The binder covers a patch of loops and neighboring strands on a DUF4183 domain-containing protein from Bacillales. The patch includes a proline-alanine-leucine-threonine stretch of loop and residues from both ends of the chain. All structures and outcomes here are computed predictions, and none is an experimental measurement.

Target sequence: MINTPKRLYVNLPGTTITTAYTVPALTTTIVKNIHIANNTSVVSTVTIHLVPFGQTAANSNKIIASYPVKPNDSISVDLSSVLHSGDTIQVSQGTASAISVYISGVECV

Starting nanobody: QLQLVESGGGLVQAGGSMRLSCAASRNLIDYVGGWHRQAPGKQRELVAKIRDEITNYADSVKGRFTISRDNTKNTVYLQMNSLKVEDTAVYYCAAHNRYTSKGYWGQGTQVTVSS

Predicted starting complex, target first:
């Protein structure tokens, strides 16, 4: 088994739910940290789902639910969430171009 | 771009054997190769994977299934023995590039185990 620390996603999510990361074939991914920053002077929200393969983003797989991030502030969430091949991390924000998201994990192949 | 094509699936009686093959469009030396399966109404699961001579198996198939590969033929094999009805699923060949972490999937082959 090869365990590779990896940047799973680094970007500004859209205002509609989008796929940030898809677990590759033959892989188990452990999501370790989600760091979220608001780059603006107004409150903006962030939503994050961990979606099992074959499902769509829904309340049943939402792990951060329209969480308000204070202006010019950040939050960091430590995790040990397990994702299997084909599972996705899906993200959105409430305000265009406000929130940056950095997701870290380990791909176990 | 890597293409994967499965063959060897079909109908087999419980207790029987079957061998699946996965032909790759290029050399697999830098890849982990393997198989997933998905039974109706269930999540897709890892069955077996192989890198070089290192193998890993799901607990449910350990001792009954054997994964192997032939790098000269760019092919990964799954030998399935002592088949059970619960092994009924679509079996997907998969490959994972060890350096880029990019994954590839075959189209799937049906395996049906009848009692």
């Amino acid at each position: 088994m090869i365990n590779t620390p990896k940047r799973l996603y680094v970007n500004l999510p859209g205002t509609t739910i989008t796929t940030a990361y898809t677990v590759p074939a033959l892989t188990t991914t452990i999501v370790k940290n989600i760091h979220i920053a608001n780059n603006t002077s107004v409150v903006s929200t962030v939503t994050i789902h961990l979606v099992p393969f074959g499902q769509t983003a829904a309340n049943s797989n939402k792990i951060i639910a329209s969480y308000p991030v204070k202006p010019n502030d950040s939050i960091s969430v430590d995790l040990s969430s397990v994702l299997h091949s084909g599972d996705t991390i899906q993200v959105s924000q409430g305000t265009a171009s406000a929130i940056s998201v950095y997701i870290s994990g380990v791909e176990c192949v | 771009q890597l293409q994967l094509v499965e063959s060897g699936g079909g109908l087999v009686q419980a207790g029987g054997s079957m061998r699946l093959s996965c032909a790759a469009s290029r050399n697999l030396i830098d890849y982990v190769g393997g198989w997933h399966r998905q039974a109706p109404g269930k999540q897709r699961e890892l069955v077996a994977k192989i890198r070089d001579e290192i193998t890993n198996y799901a607990d449910s198939v350990k001792g009954r299934f054997t994964i192997s590969r032939d790098n000269t033929k760019n092919t990964v094999y799954l030998q399935m023995n002592s088949l059970k009805v619960e092994d009924t699923a679509v079996y997907y060949c998969a490959a994972h590039n060890r350096y880029t972490s990019k994954g590839y999937w075959g189209q799937g082959t049906q395996v049906t185990v009848s009692s």

Numbering is sequential along each chain, with no antibody scheme, and residues belong to the binder unless labeled as the target's. At the start, Val32, His36, Lys49, Ala94 and His96 surround target Leu26, with His36 and Lys49 hydrogen bonding to its backbone. From the framework, Arg44 rests on target Phe53, and Trp105 on target Ala25 and Ser85. Each trial mutates the reference, meaning the best design so far, and is judged against it.

Trial 1 changes Ala94 to Ser and Gly103 to Asp, both in CDR3, and is predicted to be severely damaging. In the reference, Ala94 lies against target Leu26, while Gly103 grazes target Pro24 and Ala25. The variant cannot be placed reliably. A hydroxyl may suit the leucine's nonpolar surface poorly, but the two mutations are not separated.

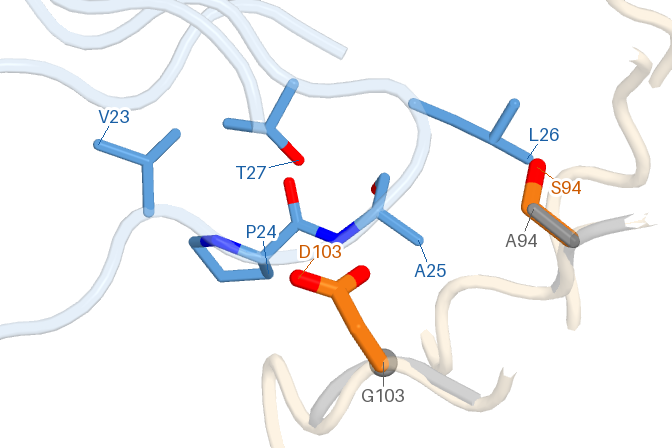
Ala94 to Ser and Gly103 to Asp, overlaid on the reference pose near target Pro24, Ala25 and Leu26, with old side chains gray, new ones orange and target residues blue. Here and below, any dashes link polar atoms that lie close in one sampled model; a bond that most other predictions lack is treated as absent in the text.

Trial 2, Ser101 to Trp with Gly103 to Tyr, is far inferior by the score. Ser101, in CDR3, hydrogen bonds to target Glu107 in the reference. No dependable complex emerges for the variant, possibly because two large rings crowd a loop that lies close to the target.

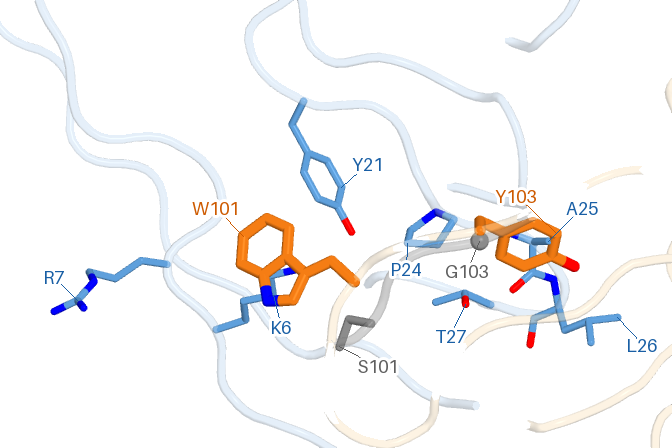
Ser101 to Trp and Gly103 to Tyr, overlaid near target Lys6, Pro24 and Ala25.

In trial 3, Gly34 to Tyr in CDR1 and Lys49 to Tyr in CDR2 are predicted to diminish binding sharply. Gly34 only brushes target Leu26, whereas Lys49 bonds to that residue's backbone and also contacts target Val109. The variant's position is uncertain. Losing the lysine's amine could be responsible, as could crowding around the leucine.

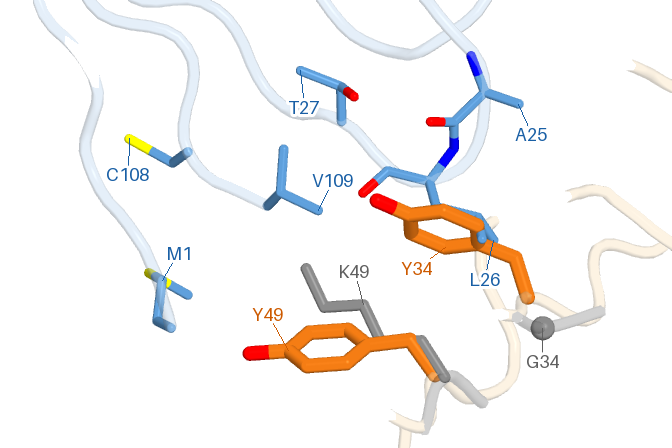
Gly34 to Tyr and Lys49 to Tyr, overlaid near target Leu26 and Val109.

Trial 4 changes His96 to Leu and Tyr104 to Leu in CDR3 and is predicted to boost binding. His96 contacts target Pro24, Leu26 and Val109 and hydrogen bonds to target Thr27 and the Ala25 backbone. Leu96 keeps only the Val109 contact, while position 104 skims target Ala25 before and after. Framework Leu46 now meets target Leu26, so better nonpolar packing may outweigh the lost bonds, though neither mutation can be credited alone. This variant becomes the reference.

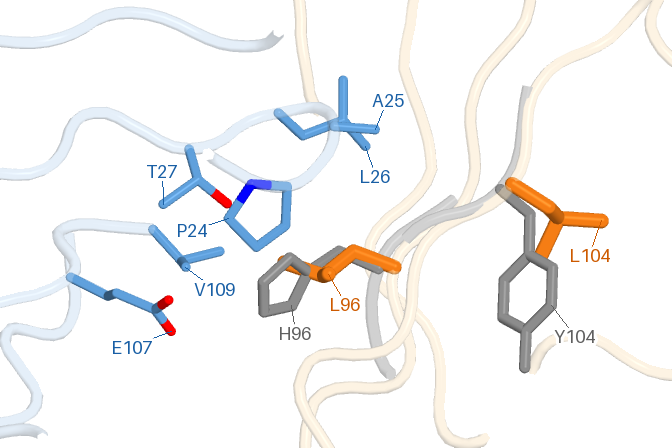
His96 to Leu and Tyr104 to Leu, beside target Ala25, Thr27 and Val109.

Trial 5, Leu96 to Ile with Leu104 back to Tyr, is computed to be unfavorable. Ile96 reaches target Pro24 and Leu26 as well as Val109, and position 104 stays at the fringe of target Ala25. The wider contact does not explain the decline, which could come from either mutation.

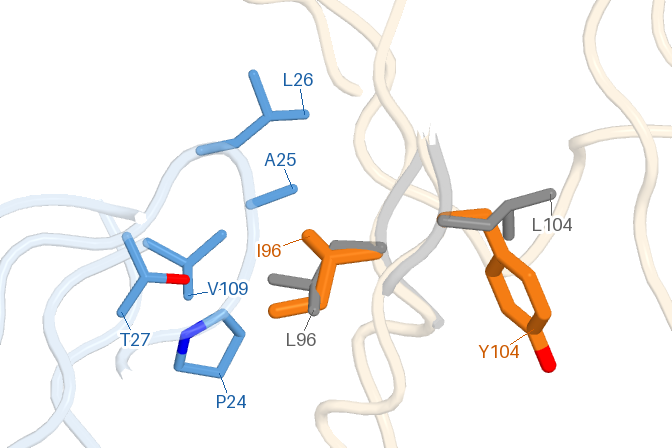
Leu96 to Ile and Leu104 to Tyr, beside target Pro24, Leu26 and Val109.

Trial 6 pairs Gly34 to Arg with Ser101 to Gly and is predicted to be highly damaging. In this reference, Ser101 only grazes target Lys6, Pro24 and Glu107. The variant has no credible docking arrangement. As in trial 3, a large side chain replaces the glycine next to target Leu26, which suggests little room there.

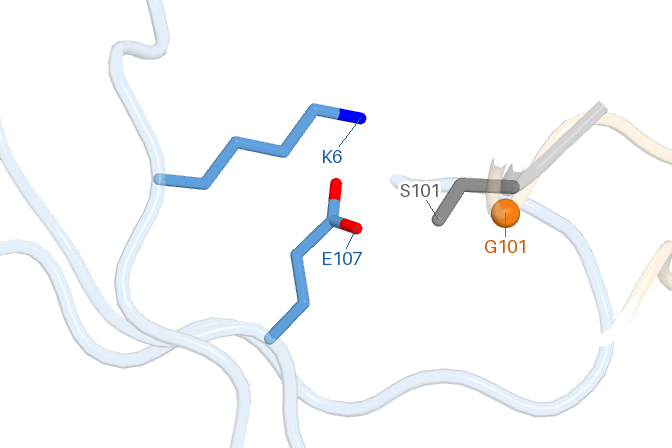
Ser101 to Gly, overlaid near target Lys6 and Glu107.

Val32 to Leu in CDR1 and Ala94 to Leu make up trial 7, which is far inferior by the score. Both original residues lie against target Leu26, and Val32 also meets target Val109. The replacements stay nonpolar, yet the variant cannot be placed with confidence, perhaps because they overfill the pocket around the leucine.

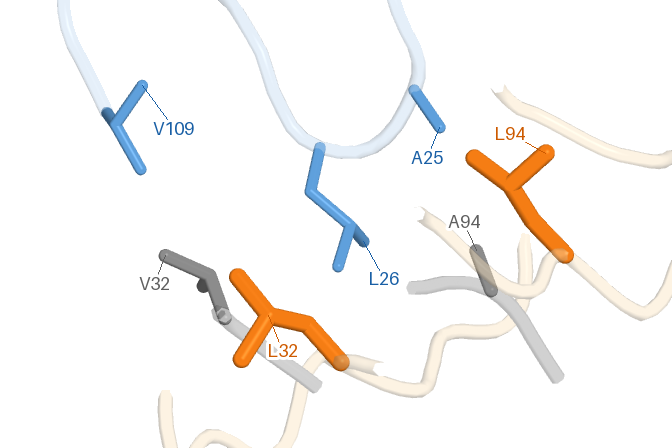
Val32 to Leu and Ala94 to Leu, beside target Leu26 and Val109.

Trial 8 changes Val32 to Met and Ala94 to Met and is computed to be strongly unfavorable. The same contacts with target Leu26 and Val109 are at stake, and again no reliable complex results. Methionine is more flexible than leucine, so added size at one or both positions seems the likelier problem than shape.

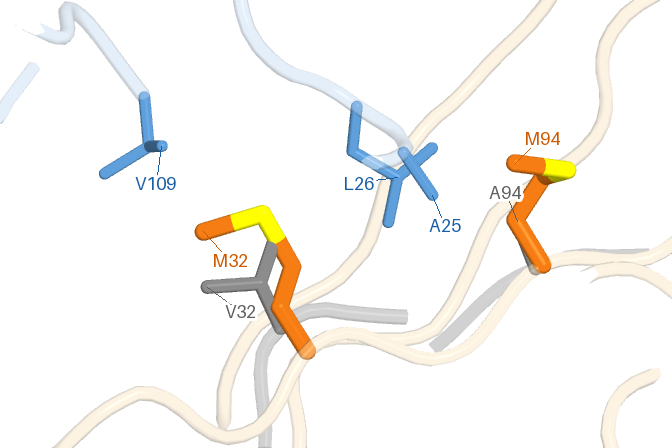
Val32 to Met and Ala94 to Met, beside target Ala25, Leu26 and Val109.

In trial 9, Leu96 to Asn and Ser101 to Arg are predicted to diminish binding. Asn96 hydrogen bonds to target Thr27 and the Ala25 backbone, as histidine does, and contacts target Leu26 and Val109. Arg101 extends to target Ile2 and bonds to target Thr4. Leu46, however, loses its contact with target Leu26. This mirrors trial 4 and hints that such packing matters more than the added hydrogen bonds.

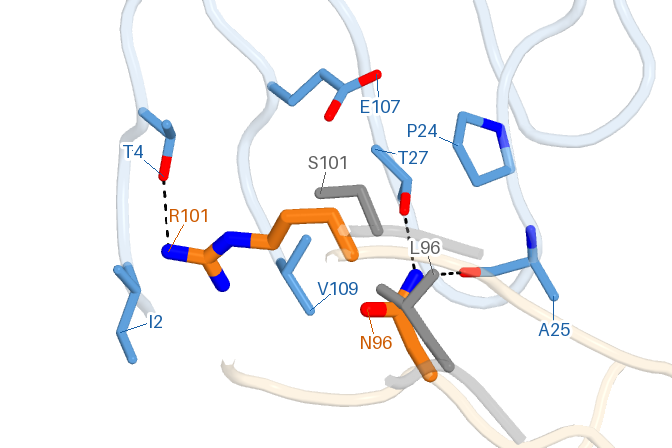
Leu96 to Asn and Ser101 to Arg, beside target Ile2, Thr4, Ala25 and Thr27.

Trial 10 combines Gly34 to Tyr with Arg51 to Lys and is predicted to be very damaging. In the reference, Arg51 of CDR2 leans on target Ile2. The variant's contacts are too uncertain to read. Lysine keeps the charge, and every variant that enlarges Gly34 fares badly, so crowding near target Leu26 is the more plausible cause.

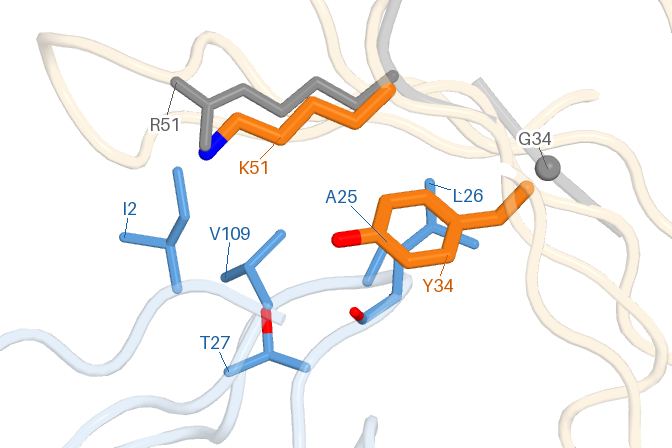
Gly34 to Tyr and Arg51 to Lys, overlaid near target Ile2 and Leu26.

Trial 11, Leu96 to Ile with Ser101 to Gly, is inferior by the score. Ile96 again adds contacts with target Pro24 and Leu26, Gly101 only brushes target Pro24, and Arg98 gains a contact with target Ile2. The contacts offer no clear explanation. Isoleucine's branching near the backbone or glycine's flexibility may unsettle CDR3.

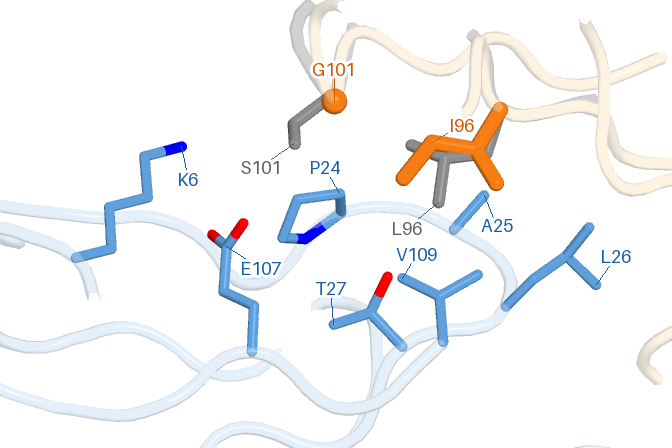
Leu96 to Ile and Ser101 to Gly, beside target Pro24, Leu26 and Glu107.

Trial 12 changes Ser101 to Tyr and Leu104 to Tyr and is computed to be unfavorable. Tyr101 adds target Thr4 to the serine's glancing contacts, and position 104 still just reaches target Ala25. Neither ring finds a surface to settle on, but the contacts do not show why the design declines.

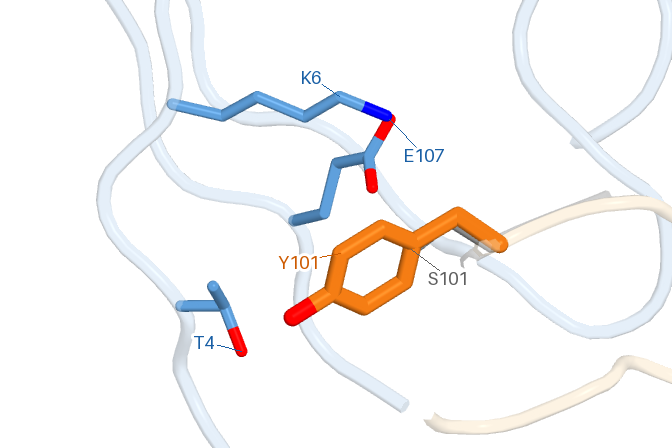
Ser101 to Tyr, beside target Thr4, Lys6 and Glu107.

In trial 13, Gly33 to Thr in CDR1 and Gly103 to Ser are predicted to be advantageous. Position 33 skims target Leu26 either way. Gly103 has no consistent contact in the reference, whereas Ser103 sits against target Pro24 and Ala25 and hydrogen bonds to the Ala25 backbone. That grip is the visible gain, although Thr33 may also help by stiffening its loop. Both mutations carry forward.

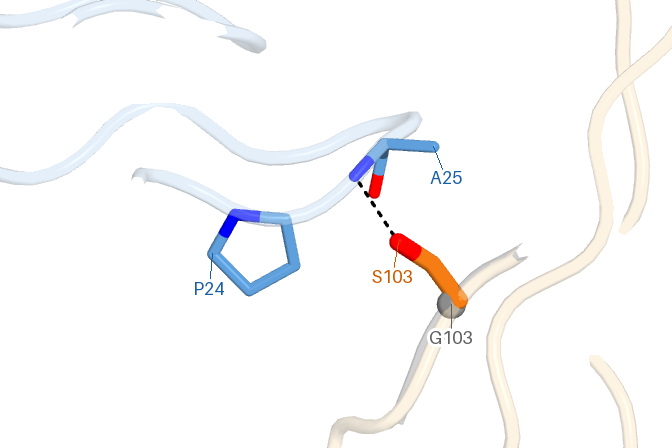
Gly103 to Ser, beside target Pro24 and Ala25.

Trial 14, Ser101 to Met with Ser103 to Asp, is superior by the score and becomes the reference. Ser101, which bonds to target Glu107 again after trial 13, gives way to a methionine lying loosely near target Lys6, Pro24, Thr27, Glu107 and Val109. Asp103 keeps the backbone bond and packing at target Ala25 but not the packing at Pro24, and Trp105 loses target Ser85. These changes do not explain the gain. Asp103 also appears in trial 1, which casts suspicion on Ser94 there, though the surrounding sequence differs.

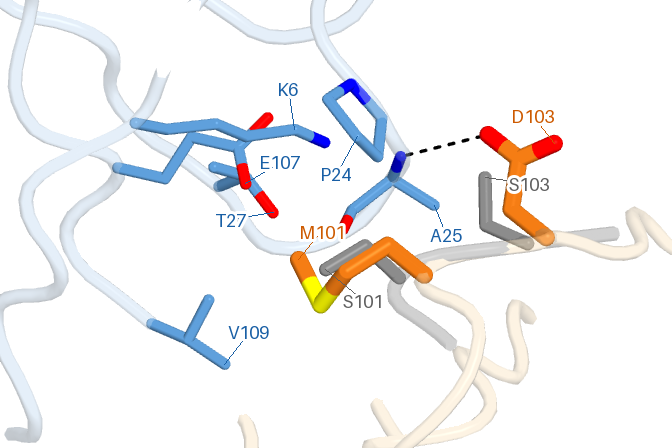
Ser101 to Met and Ser103 to Asp, beside target Pro24, Ala25 and Glu107.

Trial 15 changes Arg51 to Tyr and Met101 to Val and is predicted to diminish binding greatly. Arg51 now only grazes target Ile2, and Met101 is also in loose contact, so the old contacts do not account for the lack of a trustworthy complex. Arg51 is replaced in trial 10 too, and may matter more than its contact suggests.

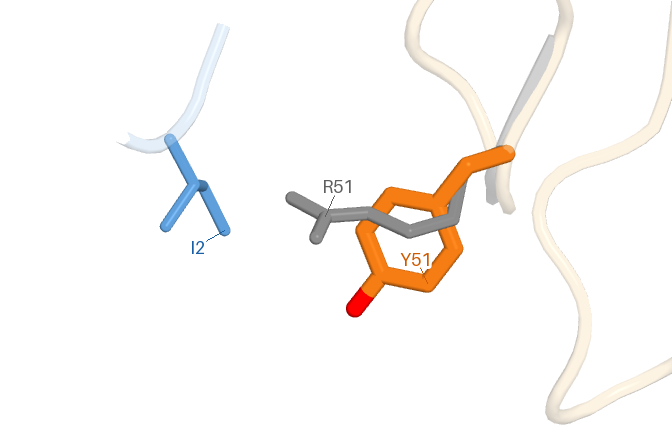
Arg51 to Tyr, overlaid near target Ile2.

Met101 to Tyr and Leu104 to Tyr, in trial 16, are computed to be unfavorable. Tyr101 trades the methionine's faint contacts with target Thr27 and Val109 for one with target Thr4. Position 104 has no lasting contact with either side chain, so any effect there is probably indirect.

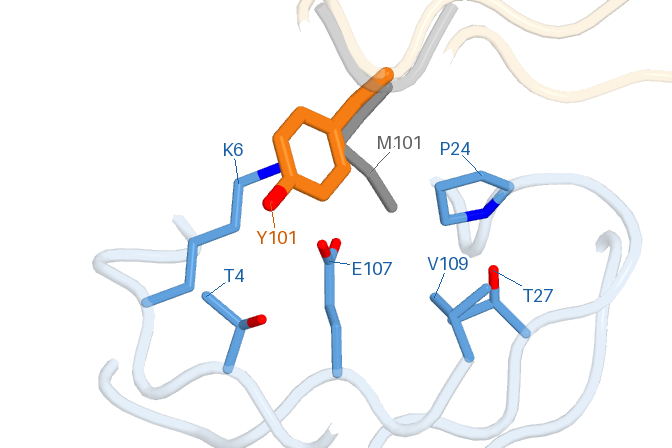
Met101 to Tyr, beside target Thr4, Lys6, Pro24 and Glu107.

The best design of the series comes from trial 14 and is far superior to the start by the score, with a confidently predicted interface. It carries Gly33 to Thr, His96 to Leu, Ser101 to Met, Gly103 to Asp and Tyr104 to Leu.

Final nanobody: QLQLVESGGGLVQAGGSMRLSCAASRNLIDYVTGWHRQAPGKQRELVAKIRDEITNYADSVKGRFTISRDNTKNTVYLQMNSLKVEDTAVYYCAALNRYTMKDLWGQGTQVTVSS

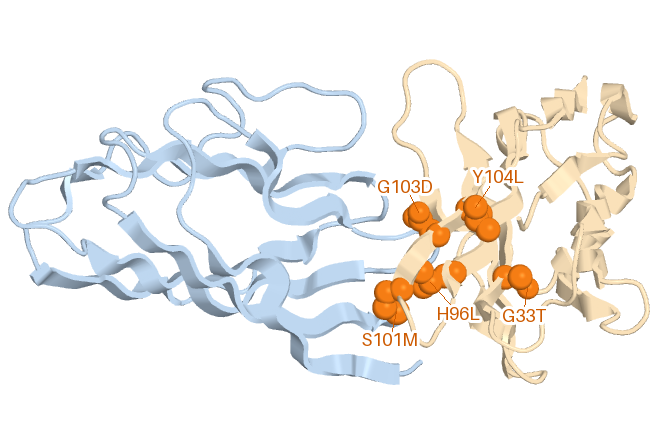
The whole final complex, with the target pale blue, the binder pale orange and side chains that differ from the start as orange spheres.

The predictions favor a binder that closely encloses target Leu26. Val32, Leu46 and Ala94 supply nonpolar packing, while His36 and Lys49 both touch the leucine and hydrogen bond to its backbone. Val32 and Leu96 cover target Val109, and designs with leucine at 96 outrank their counterparts with histidine, asparagine or isoleucine. At 103, the favored residue is a short polar one, serine or aspartate, that bonds to the backbone of target Ala25. Trp105 on target Ala25 and Arg44 on target Phe53 complete the interface.

The predictions disfavor bulk at 34, joint enlargement of 32 and 94, and variants carrying serine at 94, aromatic rings at 101 or 103, tyrosine at 104, or replacements of Lys49 or Arg51. Because every trial changes two residues, each single-position preference is an inference. Extra contacts and hydrogen bonds do not reliably improve predicted binding, and preserving the fit around target Leu26 appears to come first.